# Designing an antibody against a DUF1905 domain-containing protein

An arginine stands on a strand of the target, a positive charge set among greasy phenylalanines and a leucine, with acidic residues not far away. A binder here has to satisfy charge and cover oily surface at once. The target is the DUF1905 domain-containing protein from Chloroflexota, and the binder is an antibody Fv with one heavy and one light chain. All structures and binding effects described here are computed predictions, not measurements.

Target sequence: MSEPDNKVFDATVQKEGSFTFVAIPFSPREAWGAKPRYPVTGTINDIAVRGTLGALGKDYFLRLAAAWLRDSGIKPGEKVIVKLSLAEPRLSSSNQE

Starting design: VH: EVQLVQSGAEVKKPGESLKISCKGSGYDADFPYIHWVRQAPGQRLEWMGSIDTDTGEPAYNQKFKDRFVFSLDTSVSTAYLQISSLKAEDTAVYYCARGLPSALEYWGQGTTVTVSS VL: DIQMTQSPSSVSASVGDRVTITCSASQGNSNILNWYQQKPGKAPKLLIYHTSKLMSGVPSRFSGSGSGTDFTLTISSLQPEDFATYYCQYTEYDVLTFGGGTKLEIK

Structure prediction before any mutation:
């Protein structure tokens, strides 16, 4: 009935040009089932983070936005502890007025 | 599946303007970047620049920093390339592409622009 | 500015041949080199990213290698559907630079 909710892993913050990210060391398809998207929520070093996993080929990653990096103080090259789970769809479908 | 659908071919005269649309659908509405790539007849691919889909900030190849404007309308998942003061050398196929800053995974079908008197 | 030198500009080959295409960047220390295939009237298709990683659905006869400024695309046994133009594309500091292309024609 319930899927595995949380993935906890160590990562090094990587940078390709202006693109800063953490690599996903597991297959989201195996962990959470085959889905067209993997919206995630969680923490990096206990700092809240959310986003949709990006992919290139078979590699998955979570982009870290420039504002988030600035606010968190986390820098490229830093080793971090990442905790992620699938995000609830309610936030993505909100028509809040 | 990610799809990029571009607006149709354009035939223009020198001095006119045009605006090419690139509508994204499918997999991920939060694409990190939309890139624009030009290919003149018989020539190589030329990267024109990109626009960050989160911030709306464009970045232009120095060659294309004049007369070319990238923009977004996130309410309809659409990126735009506007070209002003068209010249004959602007005759080309214009592609939008989605991907990382480093690689262009998904491409629109291209928009053929012909500029002639 | 980084210049990409792609060689050869064209090659005539037969089905079953081994074909090698090279790209050299004028400078830079990135290993972000991608390869695209383009057939007439079509958008380019990403074949290989980050030097050697094959995109899903790309046949294993395609391979990429290289480092620093020198990179190679190899097709180990040419098939009829492989006749196309091939482009390399290098990335450094968020600037993408395409090579001049290699037109692969049937002999």
């Amino acid at each position: 009935m319930s899927e595995p909710d949380n993935k906890v892993f160590d990562a090094t913050v990587q940078k390709e040009g202006s693109f800063t990210f953490v690599a996903i060391p597991f297959s989201p398809r195996e962990a959470w089932g085959a889905k067209p998207r993997y919206p995630v929520t969680g923490t990096i070093n206990d700092i809240a983070v959310r986003g949709t996993l990006g992919a290139l080929g078979k590699d998955y990653f979570l982009r870290l936005a420039a504002a988030w990096l600035r606010d968190s103080g986390i820098k490229p090259g830093e080793k971090v502890i990442v905790k992620l789970s699938l995000a609830e769809p309610r936030l993505s479908s909100s028509n809040q007025e | 599946e990610v799809q990029l659908v571009q607006s149709g071919a354009e035939v223009k005269k020198p001095g006119e303007s045009l605006k090419i649309s690139c509508k994204g659908s499918g997999y991920d509405a939060d694409f990190p970047y939309i890139h624009w790539v030009r290919q003149a007849p018989g020539q190589r691919l030329e990267w024109m620049g990109s626009i960050d889909t989160d911030t709306g900030e464009p970045a232009y190849n120095q060659k294309f920093k004049d007369r070319f404007v990238f923009s977004l309308d996130t309410s309809v998942s659409t990126a735009y390339l506007q070209i002003s003061s068209l010249k004959a050398e602007d005759t080309a196929v214009y592609y939008c592409a989605r991907g990382l800053p480093s690689a262009l995974e998904y491409w629109g079908q291209g928009t053929t622009v012909t500029v002639s008197s | 500015d980084i210049q990409m030198t792609q060689s050869p500009s064209s090659v005539s080959a037969s089905v079953g041949d081994r074909v090698t295409i090279t790209c050299s960047a004028s400078q830079g220390n990135s290993n972000i080199l991608n390869w695209y295939q383009q057939k007439p009237g079509k958008a380019p298709k990403l074949l290989i990213y980050h030097t050697s990683k094959l995109m899903s659905g790309v046949p294993s006869r395609f391979s990429g290698s290289g480092s620093g400024t020198d990179f190679t695309l190899t097709i180990s046994s040419l098939q009829p559907e492989d006749f196309a133009t091939y482009y390399c594309q290098y990335t450094e500091y968020d600037v993408l630079t395409f090579g001049g292309g290699t037109k692969l024609e049937i002999k």

Residues are numbered sequentially along each chain. The arginine is R63; its greasy neighbors include F19, L56 and F61, and the acids are E16 and D59. In the starting model, heavy D52 forms a salt bridge with R63. Each variant below is compared with the parent, meaning the best design so far, which at first is the starting design.

## 1. Heavy P101S

Problem: Heavy P101, in CDR-H3, rests against target F19. The change P101S puts a small polar side chain there. Does the contact need proline's greasy surface?

Solution: The variant is expected to be a weaker binder, so the parent stays. Its modelled pose is too uncertain to show new contacts. A likely reason is that serine offers F19 less nonpolar surface.

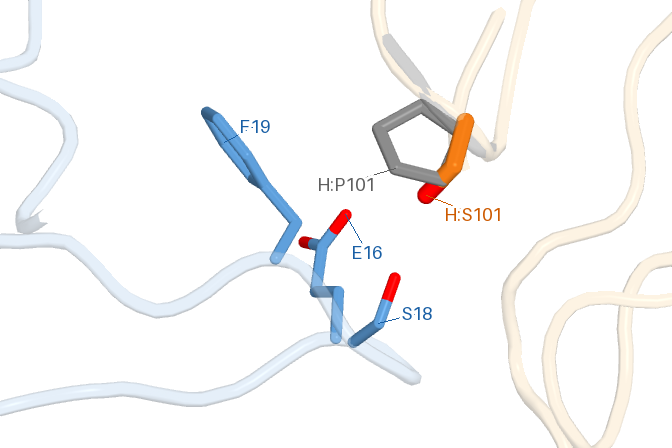
Heavy P101S laid onto the earlier design's pose, with the old side chain gray, the new one orange, and target E16, S18 and F19 blue. These views use one predicted model apiece and draw its polar contacts as dashes; the text goes by what most predictions agree on, which may be fewer bonds.

## 2. Heavy Y27Q with light Y49F

Problem: Heavy Y27, in CDR-H1, makes only marginal contact with target R37. Light Y49, a framework residue, does much more: it hydrogen-bonds to the backbone of L56 and to D59, and lies against L56 and G57. Y27Q and Y49F are made together. What happens when one tyrosine becomes glutamine and the other loses only its hydroxyl?

Solution: Predicted affinity decreases, and the parent is kept. The pose cannot be read reliably. Phenylalanine cannot make tyrosine's side-chain hydrogen bonds, which may matter here, but the pair does not show which change is responsible.

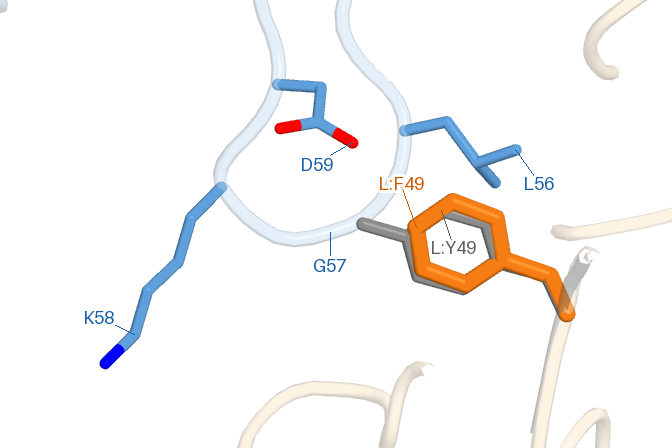
Light Y49F laid onto the earlier design's pose, with target L56, G57, K58 and D59.

## 3. Heavy Y27V

Problem: Heavy Y27 returns alone, still only grazing target R37. Y27V swaps the aromatic ring for a compact greasy side chain. Is the ring needed?

Solution: The modelled interface is essentially unchanged in strength, and the parent stays. V27 now rests against R37, yet this brings no predicted gain. Perhaps a small nonpolar side chain has little to offer a charged arginine.

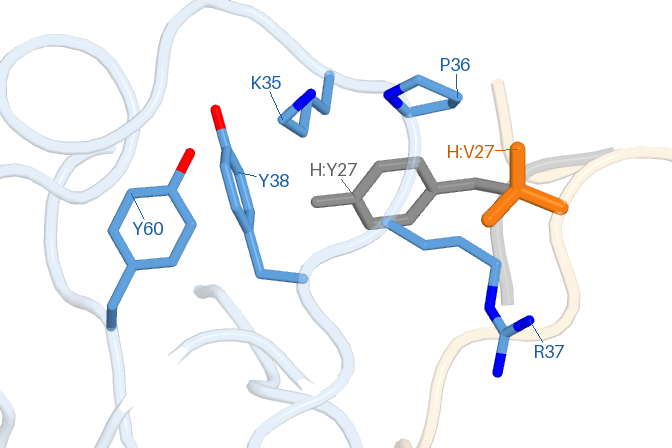
Heavy Y27V, with target K35, P36, R37, Y38 and Y60.

## 4. Heavy S102E

Problem: Heavy S102, in CDR-H3, hydrogen-bonds to target E16. S102E makes the side chain longer and gives it a negative charge. How does that suit this spot?

Solution: The variant comes out behind in the prediction, leaving the parent in place. No trustworthy set of new contacts emerges. Repulsion between two acidic side chains is a plausible reason.

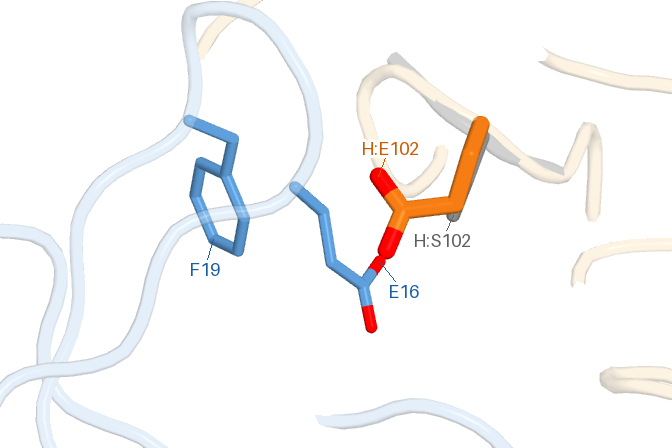
Heavy S102E laid onto the earlier design's pose, with target E16 and F19.

## 5. Heavy D52G with light Y49R

Problem: Heavy D52, in CDR-H2, forms the salt bridge with target R63, while light Y49 holds L56, G57 and D59 as before. D52G removes a side chain; Y49R replaces an aromatic ring with a positive charge. Could an arginine near acidic D59 make up for what is removed?

Solution: It is expected to reduce affinity, and the parent carries on. The modelled pose is unreliable. Glycine has no charge to pair with R63, which probably hurts, though the two changes cannot be separated.

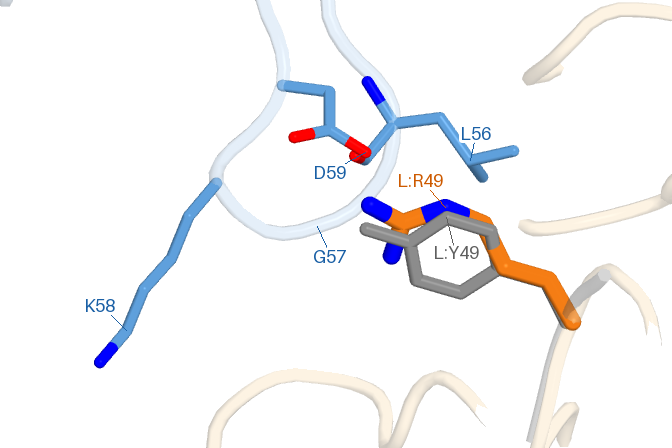
Light Y49R laid onto the earlier design's pose, with target L56, G57, K58 and D59.

## 6. Heavy D28N with light D94G

Problem: Heavy D28, in CDR-H1, lies at the edge of contact with target R37, T52 and L53. Light D94, in CDR-L3, sits against G17 and hydrogen-bonds to the backbone of S18. D28N removes a charge, and D94G removes a whole side chain. Are these acids useful?

Solution: The modelled interface deteriorates, so neither change is kept. The new contacts cannot be trusted. One possible reason is that glycine has no side chain with which to replace D94's contacts, but D28N may contribute too.

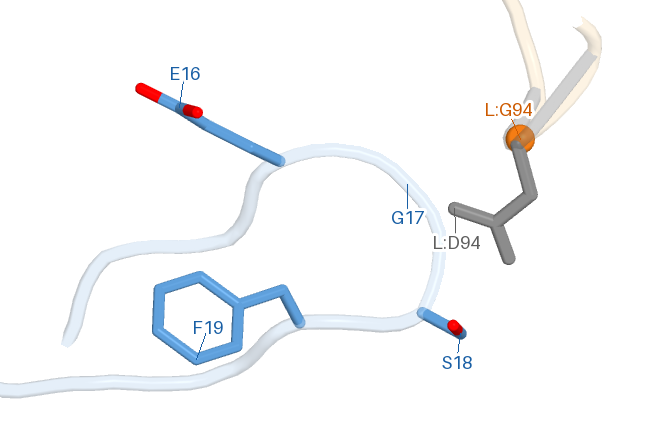
Light D94G laid onto the earlier design's pose, with target E16, G17, S18 and F19.

## 7. Heavy A103V with heavy E105A

Problem: Heavy A103 and E105, both in CDR-H3, lie against target L56. A103V adds greasy bulk, and E105A trades a charged side chain for a small nonpolar one. Does L56 prefer greasier company?

Solution: The variant is expected to enhance affinity and becomes the new parent. V103 stays against L56, while A105 only grazes it. Heavy F31 now reaches A55 and L56, and heavy D30 reaches G54; heavy L100 leaves L56, light M55 leaves G57, and light D94 loses its hydrogen bond to S18. Better nonpolar matching at L56 may explain the gain, with credit shared between the changes.

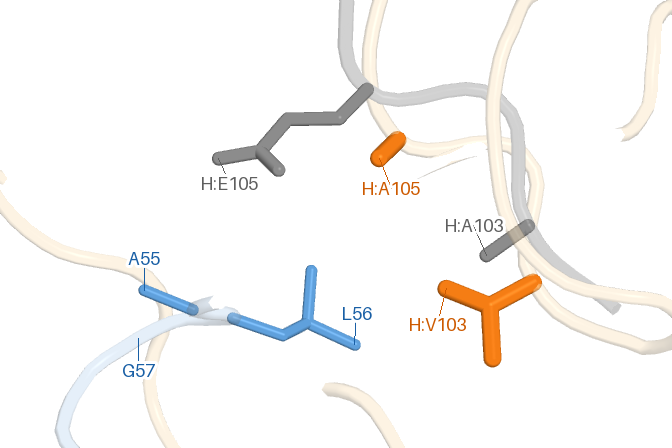
Heavy A103V and E105A, with target A55, L56 and G57.

## 8. Light Y49F with light K53S

Problem: In the new parent, light Y49 keeps its hydrogen bonds to D59 and the backbone of L56. Light K53, in CDR-L2, forms a salt bridge with D59. Y49F removes a hydroxyl, and K53S removes a positive charge. Can the D59 corner spare them?

Solution: Predicted affinity falls, and the parent is retained. The pose is again too unsure to interpret. Serine cannot form K53's salt bridge, a likely cost, although Y49F may share the blame.

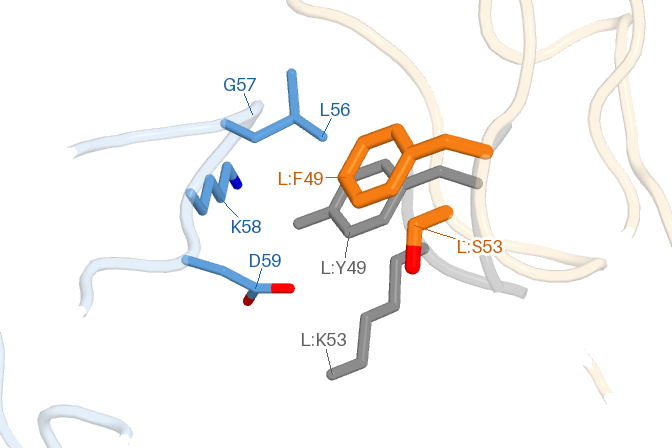
Light Y49F and K53S, with target L56, G57, K58 and D59.

## 9. Heavy F31Y with light I32K

Problem: Heavy F31, in CDR-H1, lies against target A55 and L56. Light I32, in CDR-L1, comes only marginally near E16. F31Y adds a hydroxyl, and I32K brings a positive charge. What do polar groups do at these two places?

Solution: The variant comes out ahead in the prediction and is the parent from here on. Y31 hydrogen-bonds to the backbone of A55, K32 forms a salt bridge with E16, and heavy L100 regains L56. The new charge pairing is a reasonable explanation, but the effects of the two changes are not separated.

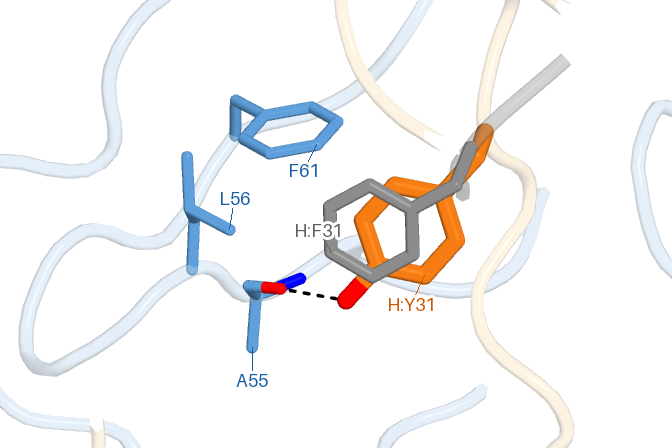
Heavy F31Y, with target A55, L56 and F61.

## 10. Heavy A105P with light M55E

Problem: Heavy A105 only grazes target L56, and light M55, in CDR-L2, lies against it. A105P adds a rigid nonpolar residue; M55E exchanges a greasy side chain for an acidic one. Does L56 accept the trade?

Solution: This is expected to be a weaker binder, so the parent remains. P105 now touches L56, and E55 hydrogen-bonds to the backbone of G57. The backbone of heavy A29 gains a hydrogen bond to R63, but heavy D52 loses its salt bridge there. That lost charge pair may outweigh the gains; which change causes it is unclear.

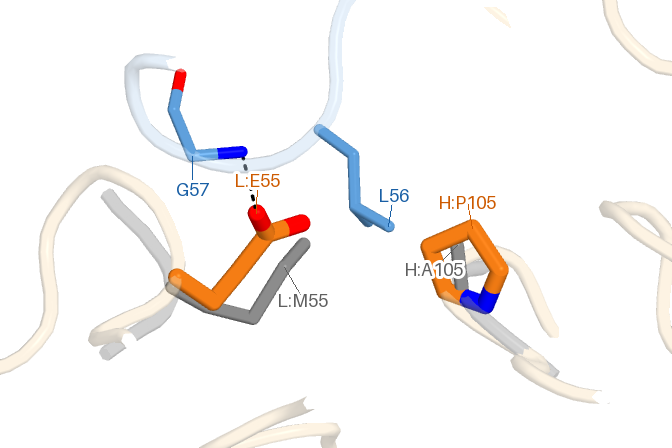
Light M55E and heavy A105P, with target L56 and G57.

## 11. Heavy P101Y with heavy A105V

Problem: Heavy P101 touches target E16 and F19, while A105 still only skims L56. P101Y introduces a large aromatic side chain, and A105V a slightly larger nonpolar one. Does more bulk in CDR-H3 help?

Solution: The prediction puts affinity lower, and the parent is unchanged. Y101 lies against E16 and G17 but no longer F19, while V105 touches L56 as slightly as alanine did. Losing the nonpolar contact with F19 is a possible reason, though the changes are tested only together.

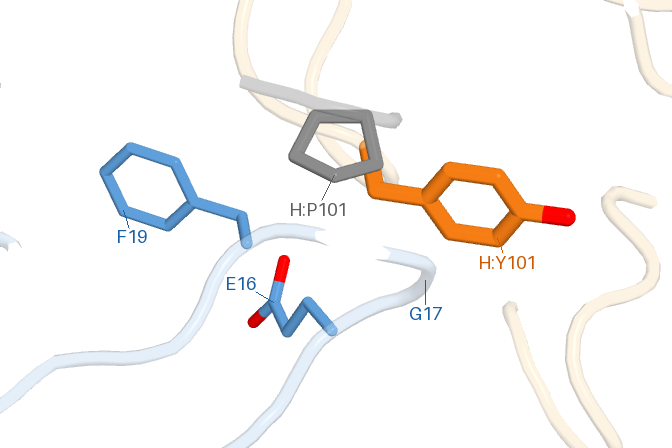
Heavy P101Y, with target E16, G17 and F19.

## 12. Heavy P32W with light E92Y

Problem: Heavy P32, in CDR-H1, rests on target F19. Light E92, in CDR-L3, has no lasting target contact. P32W brings in a broad aromatic side chain, and E92Y replaces an acid with an aromatic. Is there room for them?

Solution: The modelled interface improves, and both changes pass to the new parent. W32 covers G54, L56 and F61, while Y92 still has no lasting contact. Heavy Y31 now touches R63 and hydrogen-bonds to it through its backbone, and the backbones of heavy A29 and T52 pair; light Y49 leaves G57. Tryptophan's large nonpolar surface probably helps, but a contribution from E92Y cannot be excluded.

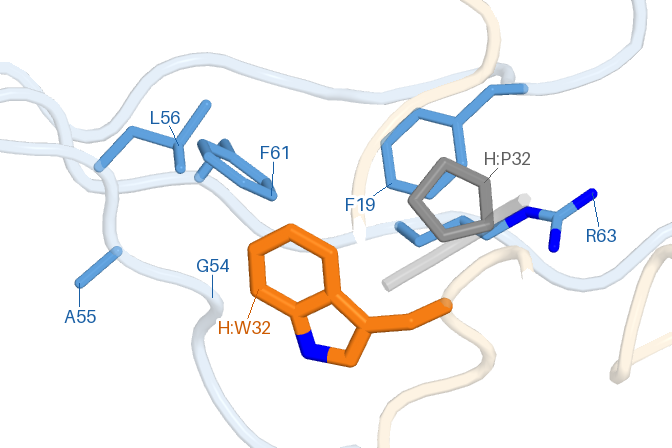
Heavy P32W, with target F19, G54, A55, L56, F61 and R63.

## 13. Light Y49S

Problem: Light Y49 still hydrogen-bonds to D59 and the backbone of L56, and lies against L56. Y49S, made alone, keeps a hydroxyl but discards the aromatic ring. Is the hydroxyl enough?

Solution: A large drop in affinity is predicted, and the parent stands. S49 merely grazes L56, both hydrogen bonds disappear, and heavy W32 also leaves L56. Serine is probably too small to replace tyrosine.

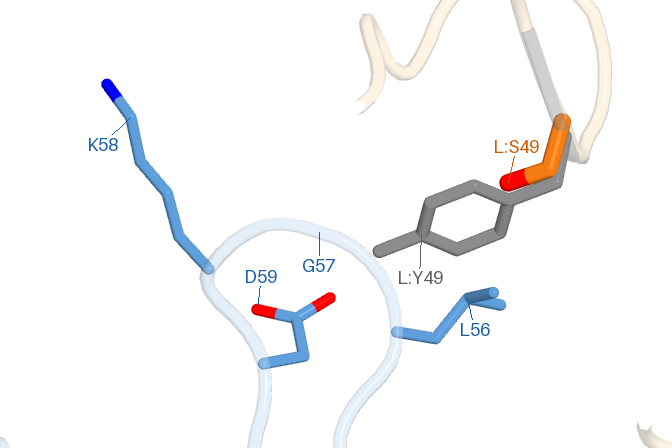
Light Y49S, with target L56, G57, K58 and D59.

## 14. Heavy A29L with heavy S102L

Problem: The backbone of heavy A29, in CDR-H1, pairs with that of target T52. Heavy S102 hydrogen-bonds to E16 through both side chain and backbone. A29L and S102L each install a larger greasy side chain. Can nonpolar bulk serve at both sites?

Solution: The variant is expected to be a much weaker binder, and the parent is kept. L29 has no lasting target contact; L102 lies against E16 without the hydrogen bonds. A greasy side chain suits an acid poorly, which may explain part of the drop, but A29L is not cleared.

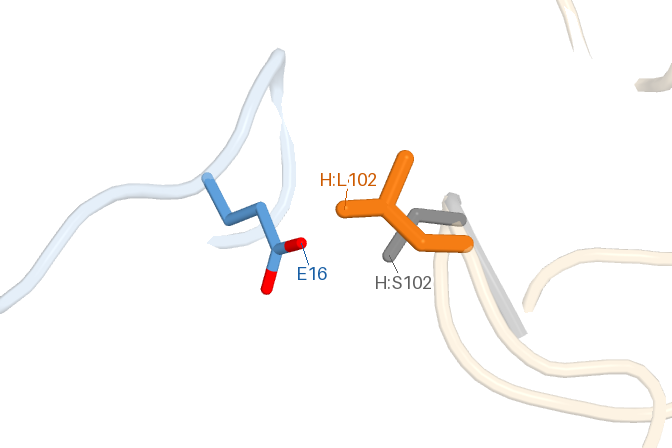
Heavy S102L, with target E16.

## 15. Heavy A29F

Problem: Heavy A29 again pairs with target T52 through its backbone. A29F, made alone, adds a large aromatic side chain. What does it do to this end of CDR-H1?

Solution: Predicted affinity increases, and the change is carried forward. F29 itself has no lasting target contact, and the backbone pairing is gone. Nearby, heavy D28 gains a salt bridge with R37 and a hydrogen bond to T52, and Y31 reaches F19; Y31 leaves A65, W32 leaves L56, and Y33 leaves F19. The new charge pair may be what helps, but why F29 brings it about is not clear from the contacts.

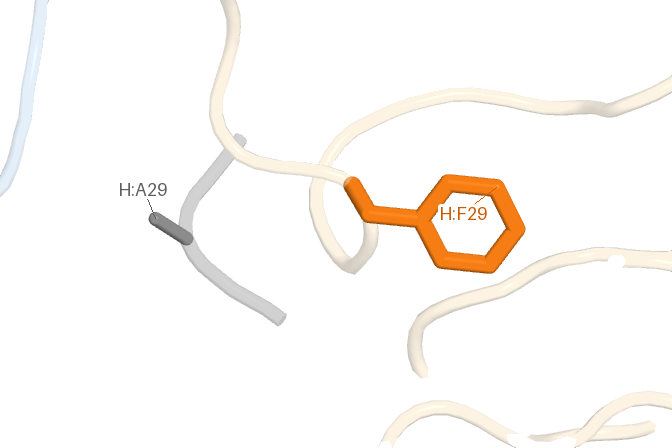
Heavy A29F, with the old binder laid onto the new pose; no target residue is close enough to be drawn.

## The best design

The overall best is the variant carrying A29F. Against the starting design, it has A29F, F31Y, P32W, A103V and E105A in the heavy chain and I32K and E92Y in the light chain. It is predicted to bind far more strongly than the start, with a confidently modelled interface.

Final design: VH: EVQLVQSGAEVKKPGESLKISCKGSGYDFDYWYIHWVRQAPGQRLEWMGSIDTDTGEPAYNQKFKDRFVFSLDTSVSTAYLQISSLKAEDTAVYYCARGLPSVLAYWGQGTTVTVSS VL: DIQMTQSPSSVSASVGDRVTITCSASQGNSNKLNWYQQKPGKAPKLLIYHTSKLMSGVPSRFSGSGSGTDFTLTISSLQPEDFATYYCQYTYYDVLTFGGGTKLEIK

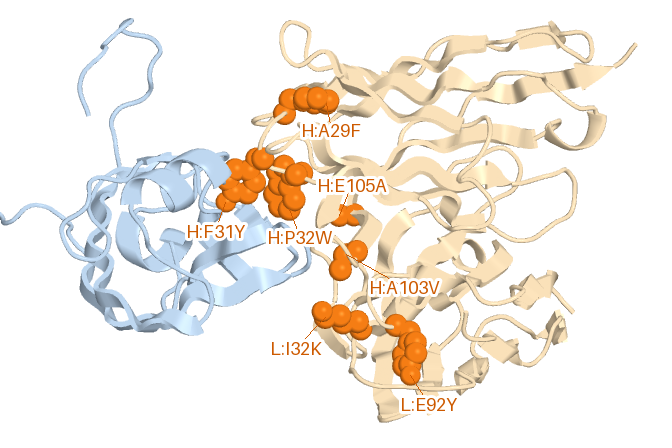
The whole final complex, target pale blue and binder pale orange, with the side chains that differ from the start shown as orange spheres.

## What this target wants from a binder

The predictions favor a binder that matches charge at the rim and covers the greasy surface between. Light Y49 is the clearest anchor: every replacement tried there comes out behind, and serine alone costs a great deal. It appears to need both ring and hydroxyl, though phenylalanine is tested only alongside other changes.

For target R63, the final model uses acids at heavy D52 and D54; the loss of D52 is tested only in company. Heavy D28 pairs with R37. For D59, a positive light K53 looks useful, as does light K32 for E16, again without isolated tests.

Around F19, L56 and F61, the predictions favor nonpolar or aromatic side chains: heavy L100, P101, V103 and W32, with light M55. At heavy 101, serine alone is unfavorable, and tyrosine fares no better in a pair. Heavy S102 seems best left small and able to hydrogen-bond to E16: glutamate is unfavorable alone, and leucine in a pair.

Heavy 29 accepts phenylalanine without touching the target, so a helpful residue need not be a contact. Heavy 27 tolerates valine but gains nothing from it. Above all, avoid placing an acid against E16, or giving up light Y49 for something smaller.